# Substitutions in a minibinder against a BrnT family toxin

The target was a BrnT family toxin from Polymorphobacter. Its site combined exposed strand backbone, hydrophobic side chains and several arginines. The binder had 86 residues.

Target sequence: MTNAAKHGIDFEEAQAIWSDQNRVETGGAFHGDEQRSRVIGQIAGKCWTAIITRRGERIRLISVRRARDDEARFYLG

Starting binder sequence: MSEELKEGEPVEKVETKVGNVKITINATLFKVKDKDGKERYVPGVLIIINAENKDEDDREFYEELAAAYFLENKDKIKAAFAPYIQ

Predicted starting complex, target first:
Amino acid sequence: MTNAAKHGIDFEEAQAIWSDQNRVETGGAFHGDEQRSRVIGQIAGKCWTAIITRRGERIRLISVRRARDDEARFYLG
Amino acid sequence: MSEELKEGEPVEKVETKVGNVKITINATLFKVKDKDGKERYVPGVLIIINAENKDEDDREFYEELAAAYFLENKDKIKAAFAPYIQ
Repeated sequence: MTNAAKHGIDFEEAQAIWSDQNRVETGGAFHGDEQRSRVIGQIAGKCWTAIITRRGERIRLISVRRARDDEARFYLG
Repeated sequence: MSEELKEGEPVEKVETKVGNVKITINATLFKVKDKDGKERYVPGVLIIINAENKDEDDREFYEELAAAYFLENKDKIKAAFAPYIQ
């Protein structure tokens, strides 16, 4: 099942999160060498959560879904 | 996703420790490359939760602490970005 089929947004559309100057990334050292982070941002007035991993200077998008209410608290704007 | 993010030095950093949990909020400028290959810097906030006890059952508690600390410092973080956004 694609991300769009599961969550109503595809990864191309989700790139708009990184244009949002109010986006916030939350993460921590909970697991081994590779960490997953959440990026909370808005597209067209709706908050989304992108799950990412970081590899060097690159970000890999794992999934993107509507932000939960507790995640939306981290939104800067 | 083809965008590259590179964390620079924070323009503002606030940090606290509550028991065994350290919460760091970095306000920084991320370098991004658009689809034409042109680089620009955009604001971005990174919230780091470092817990000495990495028990997954405590994750919700650590995130609530981080949310409270973020809310307490939100205005300071936004003000720190003002010289860098127009």

In the starting design, the binder's third strand paired with target Glu25 and Gly27, its helix covered target Phe30, Phe74 and Leu76, and its N-terminal loop lay against target Trp18 and Ile59. All structures and binding effects were model predictions, and experiments might show otherwise. Each mutant was made from the best design so far and compared with it.

## The third strand, helix and N-terminus

Under Val45Ile and Leu46Gly, the interface was predicted to become much weaker. Binder Val45 had rested on target Val24 and shared a backbone hydrogen bond with target Glu25, which binder Leu46 also contacted. The mutant could not be placed reliably. Glycine may have loosened the strand, although the larger isoleucine could also have contributed.

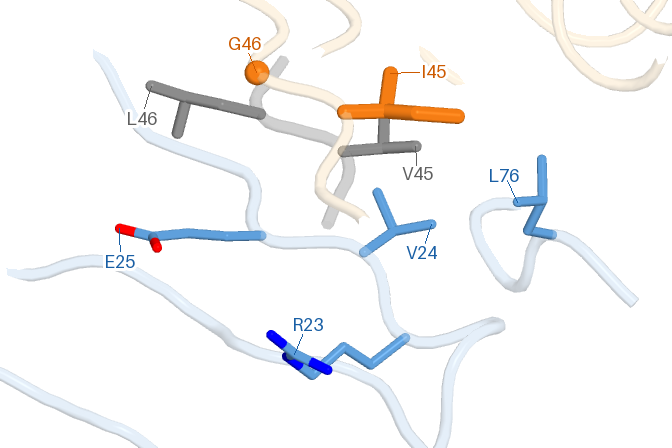
Val45Ile and Leu46Gly are laid onto the earlier pose near target Val24 and Glu25, with old side chains gray, new ones orange and target residues blue. Only one of the repeated predictions is pictured each time, with dashes for its possible hydrogen bonds; the discussion ignores those that don't recur across predictions.

With Met1Phe and Ala66Ser swapped in, the design ended up a weaker predicted binder. Binder Met1 had only grazed target Gln15, while Ala66 in the helix had sat against target Phe74. No dependable pose emerged, so a mismatch between the polar serine and that ring remained a conjecture.

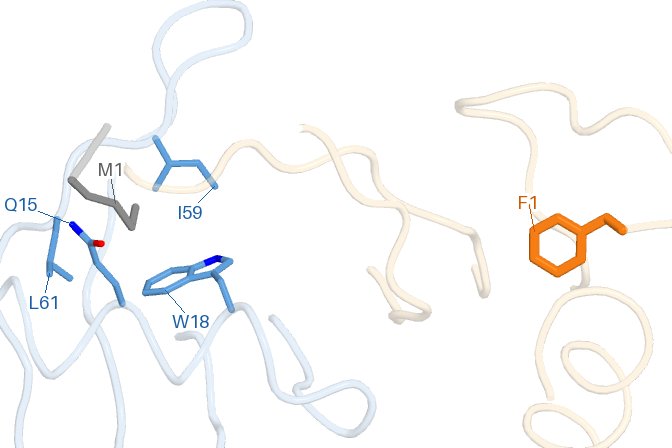
Met1Phe is overlaid on the earlier pose beside target Gln15, Trp18 and Leu61.

The helix substitutions Arg59Lys and Lys78Leu seemed to hurt predicted binding. Binder Arg59 had lain on target Phe30, close to the like charge of target Arg38, and binder Lys78 had contacted target Leu76. The mutant's placement was too uncertain to explain the decline.

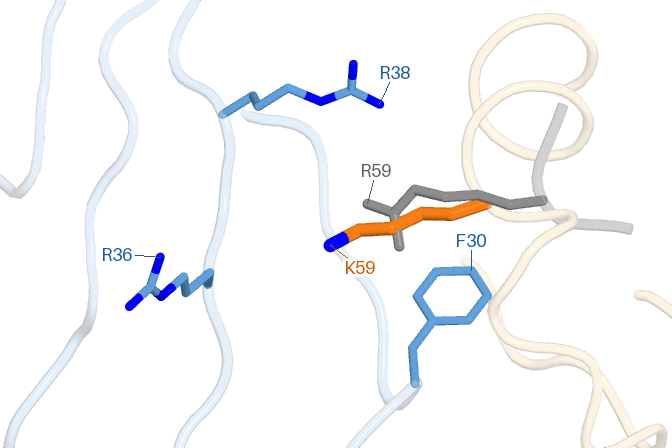
Arg59Lys is overlaid on the earlier pose near target Phe30 and Arg38.

In terms of predicted binding, Ser2Glu and Leu46Lys made the binder far superior to the best design so far, and both were kept. Binder Ser2 had merely brushed target Gln15, whereas Glu2 formed a salt bridge with target Arg58 and lay against target Arg60. Binder Met1 also gained a backbone hydrogen bond with target Leu61. Binder Lys46 retained the contact with target Glu25 but approached the positive charge of target Arg54. An acid meeting two arginines was the more plausible source of the gain, though neither substitution was tested alone.

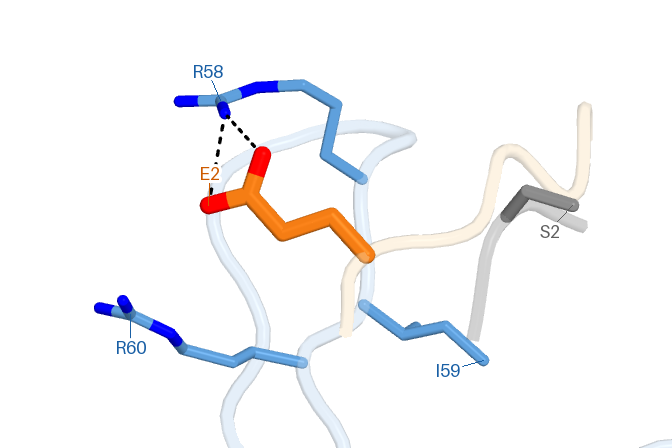
Ser2Glu is shown near target Arg58 and Arg60, with the old binder laid onto the new pose.

The binder bearing Ile47Pro and Glu63Ala was predicted to engage the target far less tightly. Binder Ile47 had contacted target Val24, Thr26 and Phe74 while pairing with the backbone of target Glu25 and Gly27. Binder Glu63 had formed a salt bridge with target Arg38. No reliable pose remained. Proline lacks the amide hydrogen used in strand pairing and alanine has no charge, so either could have been responsible.

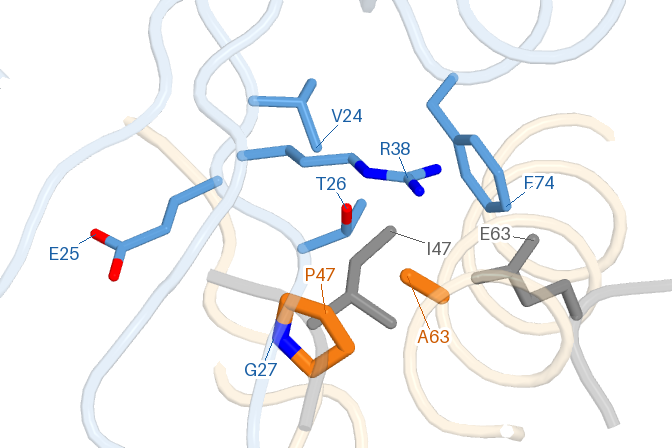
Ile47Pro and Glu63Ala are overlaid on the earlier pose near target Val24 to Gly27, Arg38 and Phe74.

Under Gly44Gln and Phe70Met, the modelled interface became much weaker. Phe70 in the binder's helix had touched target Val24, Phe74, Tyr75 and Leu76, but methionine reached only Phe74 and Leu76. Binder position 44 stayed marginal, and the N-terminal bonds to target Arg58 and Leu61 disappeared. A flexible chain probably filled this hydrophobic patch less well than a broad ring.

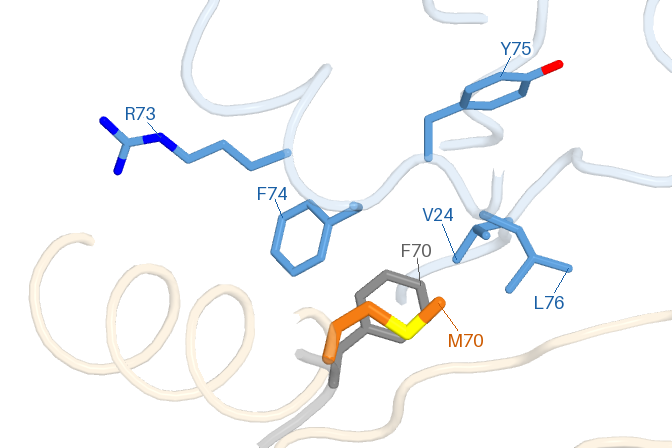
Phe70Met is shown among target Val24, Phe74, Tyr75 and Leu76.

## The loops and neighbouring contacts

Swapping in Leu5Lys and Ala51Gly gave a weaker predicted binder. Binder Lys5 preserved the leucine's contacts with target Trp18, Ile59 and Glu57, but brought a charge near hydrophobic groups. Binder Gly51 kept little of the alanine's contact with target Phe30, and binder Tyr62 lost that ring too. Either effect might have accounted for the result.

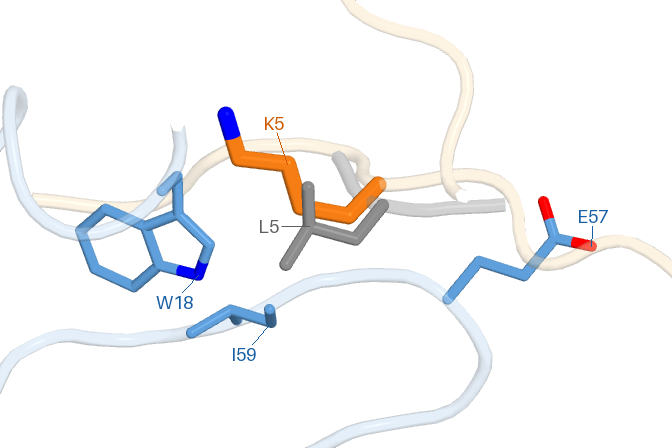
Leu5Lys is shown beside target Trp18, Glu57 and Ile59.

Val42Gln with Asn53Val seemed to hurt predicted binding greatly. Val42, in the binder's third strand, had rested against target Ser19 and Gln21, while binder Asn53 had scarcely reached target Phe30. The valine's closer involvement made it the likelier cause, but there was no trustworthy pose to confirm this.

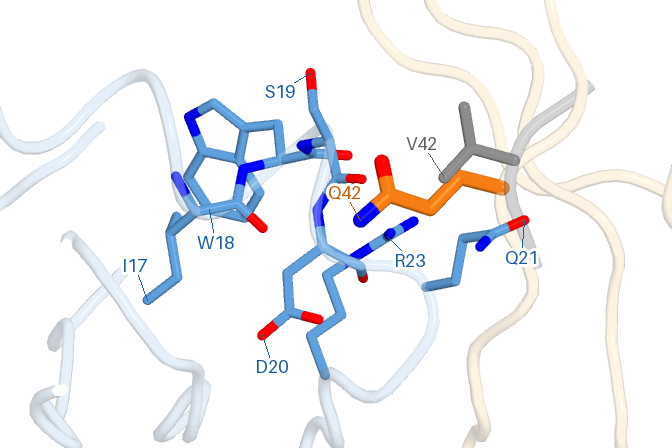
Val42Gln is overlaid on the earlier pose near target Ser19 and Gln21.

For computed binding, Glu7Asp and Phe70Met made the binder far inferior to the best design so far. Neither acid at binder position 7 held a steady contact, and Met70 retained only target Leu76 from the patch that phenylalanine had covered. This second decline with methionine strengthened the inference that the ring mattered.

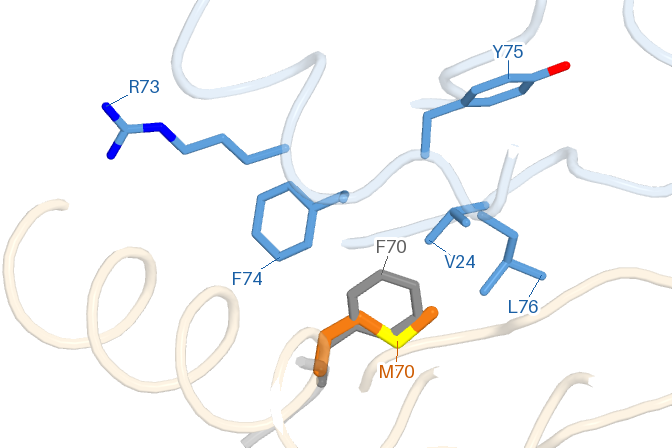
Phe70Met is shown with target Val24 and Arg73 to Leu76.

The binder bearing Met1Asn and Glu3Ile was predicted to engage the target more tightly, and it became the best design so far. Binder residue 1 exchanged target Gln15 for target Phe11 while keeping its backbone bond to target Leu61. Binder Glu3 had contacted target Gln15 and Ile59. Ile3 lay against target Gln15, Trp18 and Leu61 and preserved the backbone bond to Ile59. A nonpolar side chain presumably suited that surface better, although the asparagine may have shared the credit.

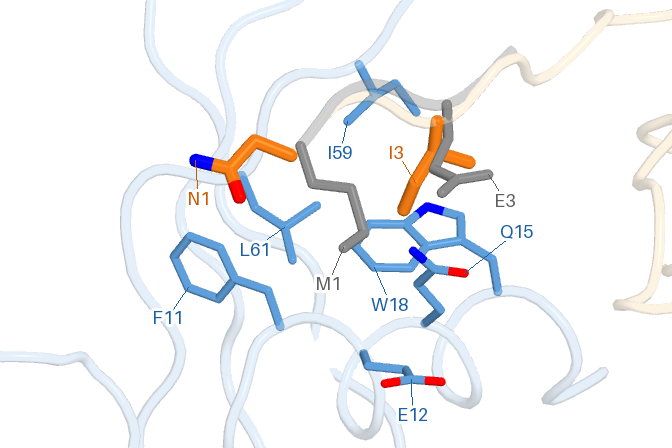
Met1Asn and Glu3Ile are shown near target Phe11, Gln15, Trp18 and Leu61.

Under Ile3Lys and Glu56Thr, the interface was predicted to become much weaker. The mutant had no dependable pose. Removing binder Glu56 should have relieved repulsion from target Asp33, so the likelier problem was a charged lysine where isoleucine had met target Trp18 and Leu61.

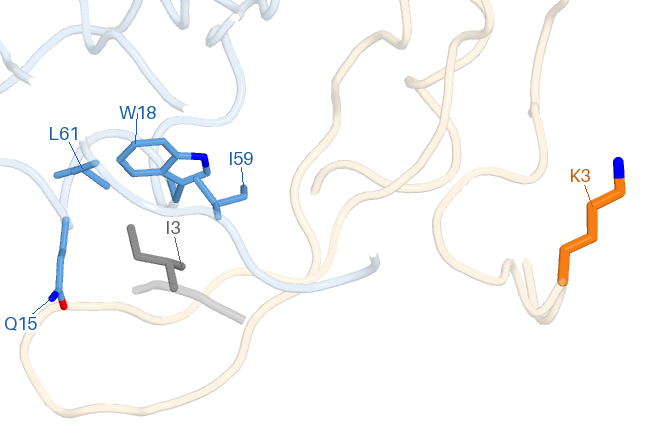
Ile3Lys is overlaid on the earlier pose beside target Trp18, Ile59 and Leu61.

With Leu5Ile and Lys54Ile swapped in, predicted binding ended up about like that of the best design so far, and neither was kept. Binder Ile5 still met target Glu57 and Ile59 but lost target Trp18. Binder position 54 traded a backbone bond with target His31 for contact with target Phe30. These changes either offset each other or mattered little.

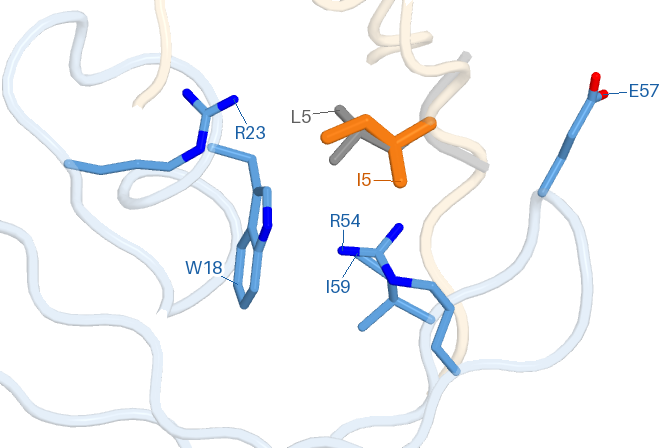
Leu5Ile is shown near target Trp18, Glu57 and Ile59.

Ile47Ala with Asp55Ser appeared to hurt modelled binding severely. Binder Ala47 kept the backbone bond to target Glu25 but lost that to Gly27, along with the packing against target Val24, Thr26 and Phe74. Binder position 55 gave up only glancing contacts with target Phe30 and His31. The N-terminal loop gained salt bridges but lost backbone bonds. Alanine was probably too small to fill the space left by isoleucine.

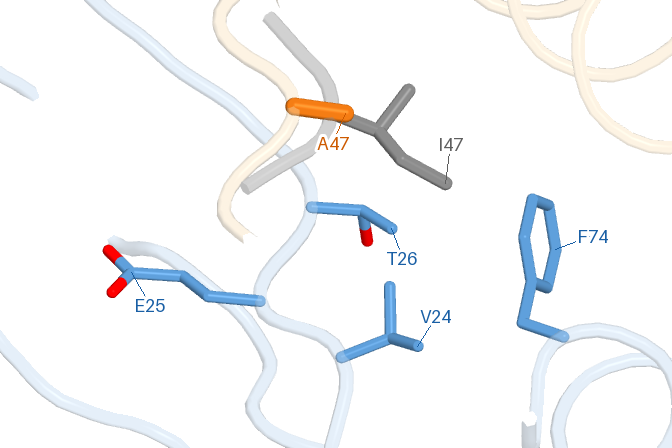
Ile47Ala is shown against target Val24, Thr26 and Phe74.

In terms of predicted binding, Leu5Gly and Val11Ile made the binder superior to the best design so far, and both were carried forward. Binder Gly5 gave up the leucine's contacts with target Trp18, Glu57 and Ile59, and position 11, in the binder's first strand, had no steady contact before or after. However, binder Glu2 and Glu4 gained backbone hydrogen bonds to target Gln15, and binder Ile3 shifted its packing from Gln15 to target Ile59. Glycine may have let the loop settle differently, though an effect of Ile11 within the binder could not be excluded.

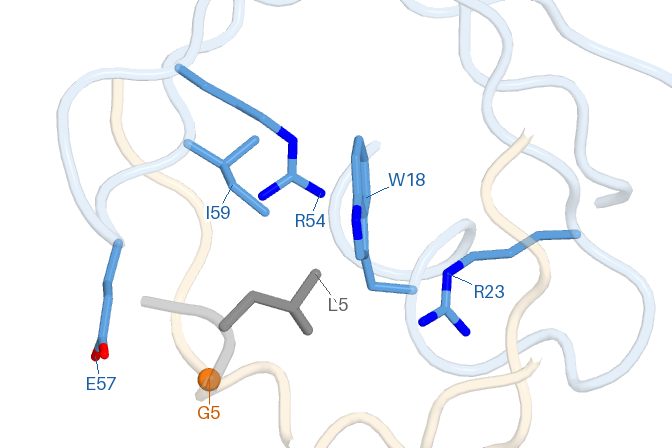
Leu5Gly is shown beside target Trp18, Glu57 and Ile59.

## The loop after the third strand and the helix face

The binder bearing Glu7Asp and Ala51Gly was predicted to engage the target about as tightly as the best design so far, which stayed in place. Binder Glu7 by now formed a salt bridge with target Arg54, near the like charge of target Glu25, and Asp7 did the same. Binder Gly51 lost the alanine's backbone bond to target Ala29 and its contact with target Phe30, suggesting that both were dispensable here.

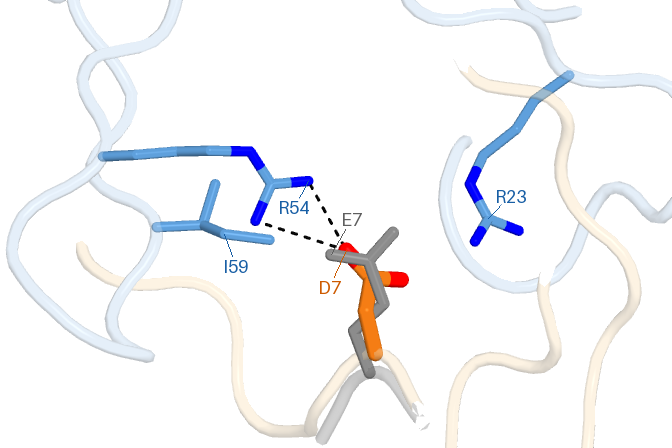
Glu7Asp is shown near target Arg23, Arg54 and Ile59.

Under Ala51Pro and Lys78Arg, the computed interface became much weaker. Binder Pro51 lost target Ala29 and Phe30, and binder Arg78 reproduced neither the lysine's packing on target Leu76 nor its hydrogen bond to that backbone. Since glycine had shed the same position 51 contacts without evident cost, proline's rigidity or the loss at Leu76 was the likelier explanation.

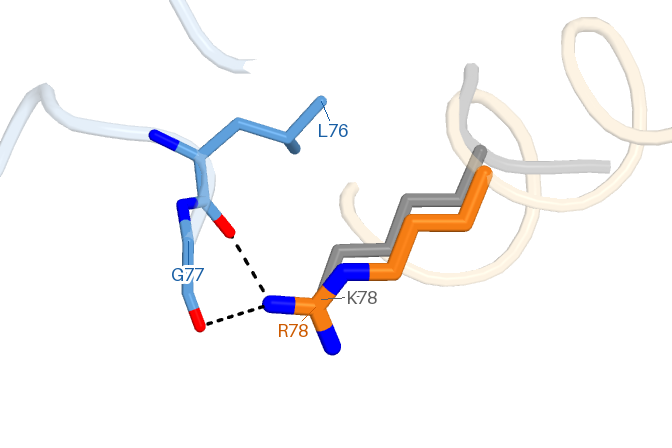
Lys78Arg is shown beside target Leu76 and Gly77.

Swapping in Val42Ala and Ala51Leu left a much weaker predicted binder. Binder Ala42 lost target Ser19 and Gln21 and only skimmed target Arg23. Binder Leu51 still touched target Phe30 but no longer bonded to target Ala29, and the N-terminal hydrogen bonds to target Gln15 vanished. The result again suggested a role for the valine, although leucine's bulk could also have interfered.

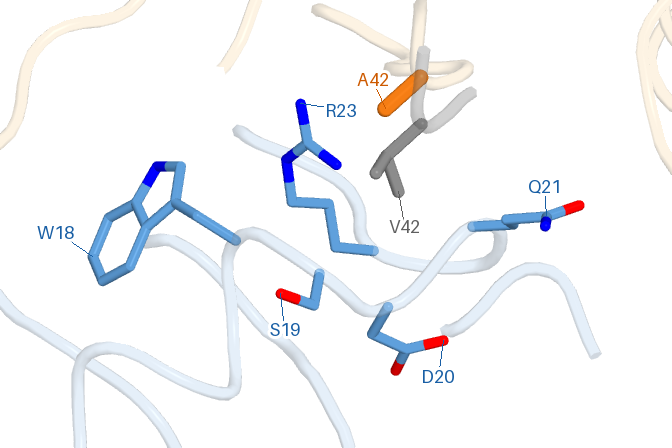
Val42Ala is shown near target Ser19, Gln21 and Arg23.

Ile47Thr with Phe70Val seemed to hurt predicted binding greatly. Binder Ile47 and Phe70 had both lain against target Val24 and Phe74, and the mutant could not be docked with confidence. Making one side chain polar and both smaller probably undermined their shared hydrophobic cluster.

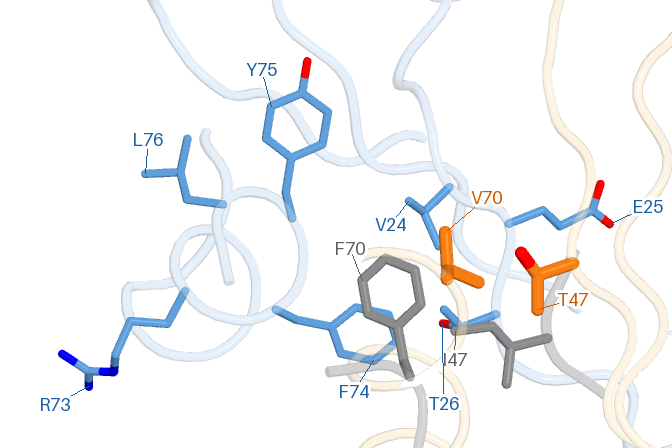
Ile47Thr and Phe70Val are overlaid on the earlier pose near target Val24, Thr26, Phe74 and Leu76.

For modelled binding, Ala51Lys and Ala66Met made the binder far inferior to the best design so far. Binder Lys51 lost target Ala29 and Phe30, while binder Met66 pressed on target Phe74, which alanine had by then only grazed. The pose shifted and the hydrogen bonds to target Gln15 were lost. Methionine may have displaced the helix, but its effect could not be separated from the lysine's.

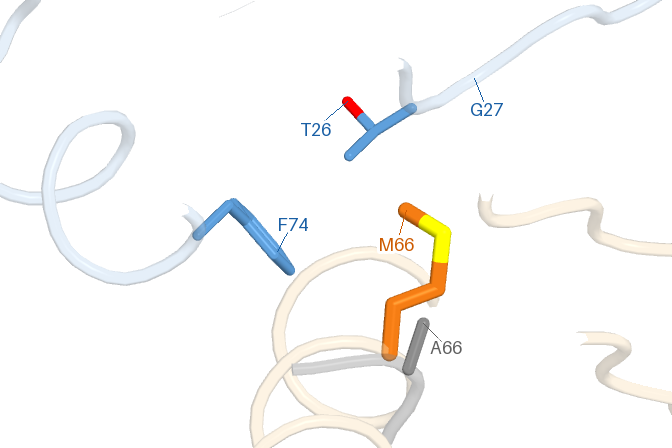
Ala66Met is shown beside target Thr26, Gly27 and Phe74.

## The whole interface

The best design overall carried Met1Asn, Ser2Glu, Glu3Ile, Leu5Gly, Val11Ile and Leu46Lys. It was predicted to bind far better than the starting design, with a confidently modelled interface.

Final binder sequence: NEIEGKEGEPIEKVETKVGNVKITINATLFKVKDKDGKERYVPGVKIIINAENKDEDDREFYEELAAAYFLENKDKIKAAFAPYIQ

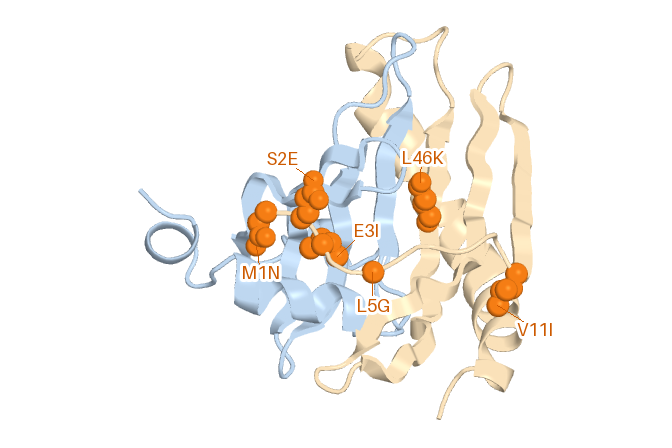
The final complex is shown with the target pale blue, the binder pale orange and side chains that differ from the start as orange spheres.

The predictions favored a binder whose third strand paired with the target backbone from Arg23 to Ala29, supported by a hydrophobic cluster over target Val24, Phe74 and Leu76. That cluster appeared to need a large aliphatic residue at binder position 47 and an aromatic ring at 70. Around it, the preferred designs retained binder Val42 against target Ser19 and Gln21, binder Val45 against target Val24, binder Glu63 opposite target Arg38 and binder Lys78 on target Leu76.

In the binder's N-terminal loop, the predictions favored an acid at position 2 beside target Arg58 and Arg60, a hydrophobic residue at 3 against target Trp18, Ile59 and Leu61, and glycine at 5. They disfavored glycine at binder position 46, proline or smaller side chains at 47, loss of the ring at 70 and lysine at 3. Mutants with bulk or rigidity at 51, or with serine or methionine in place of Ala66, also fared poorly. Because substitutions always came in pairs, these preferences remained inferences, best supported where several mutants agreed.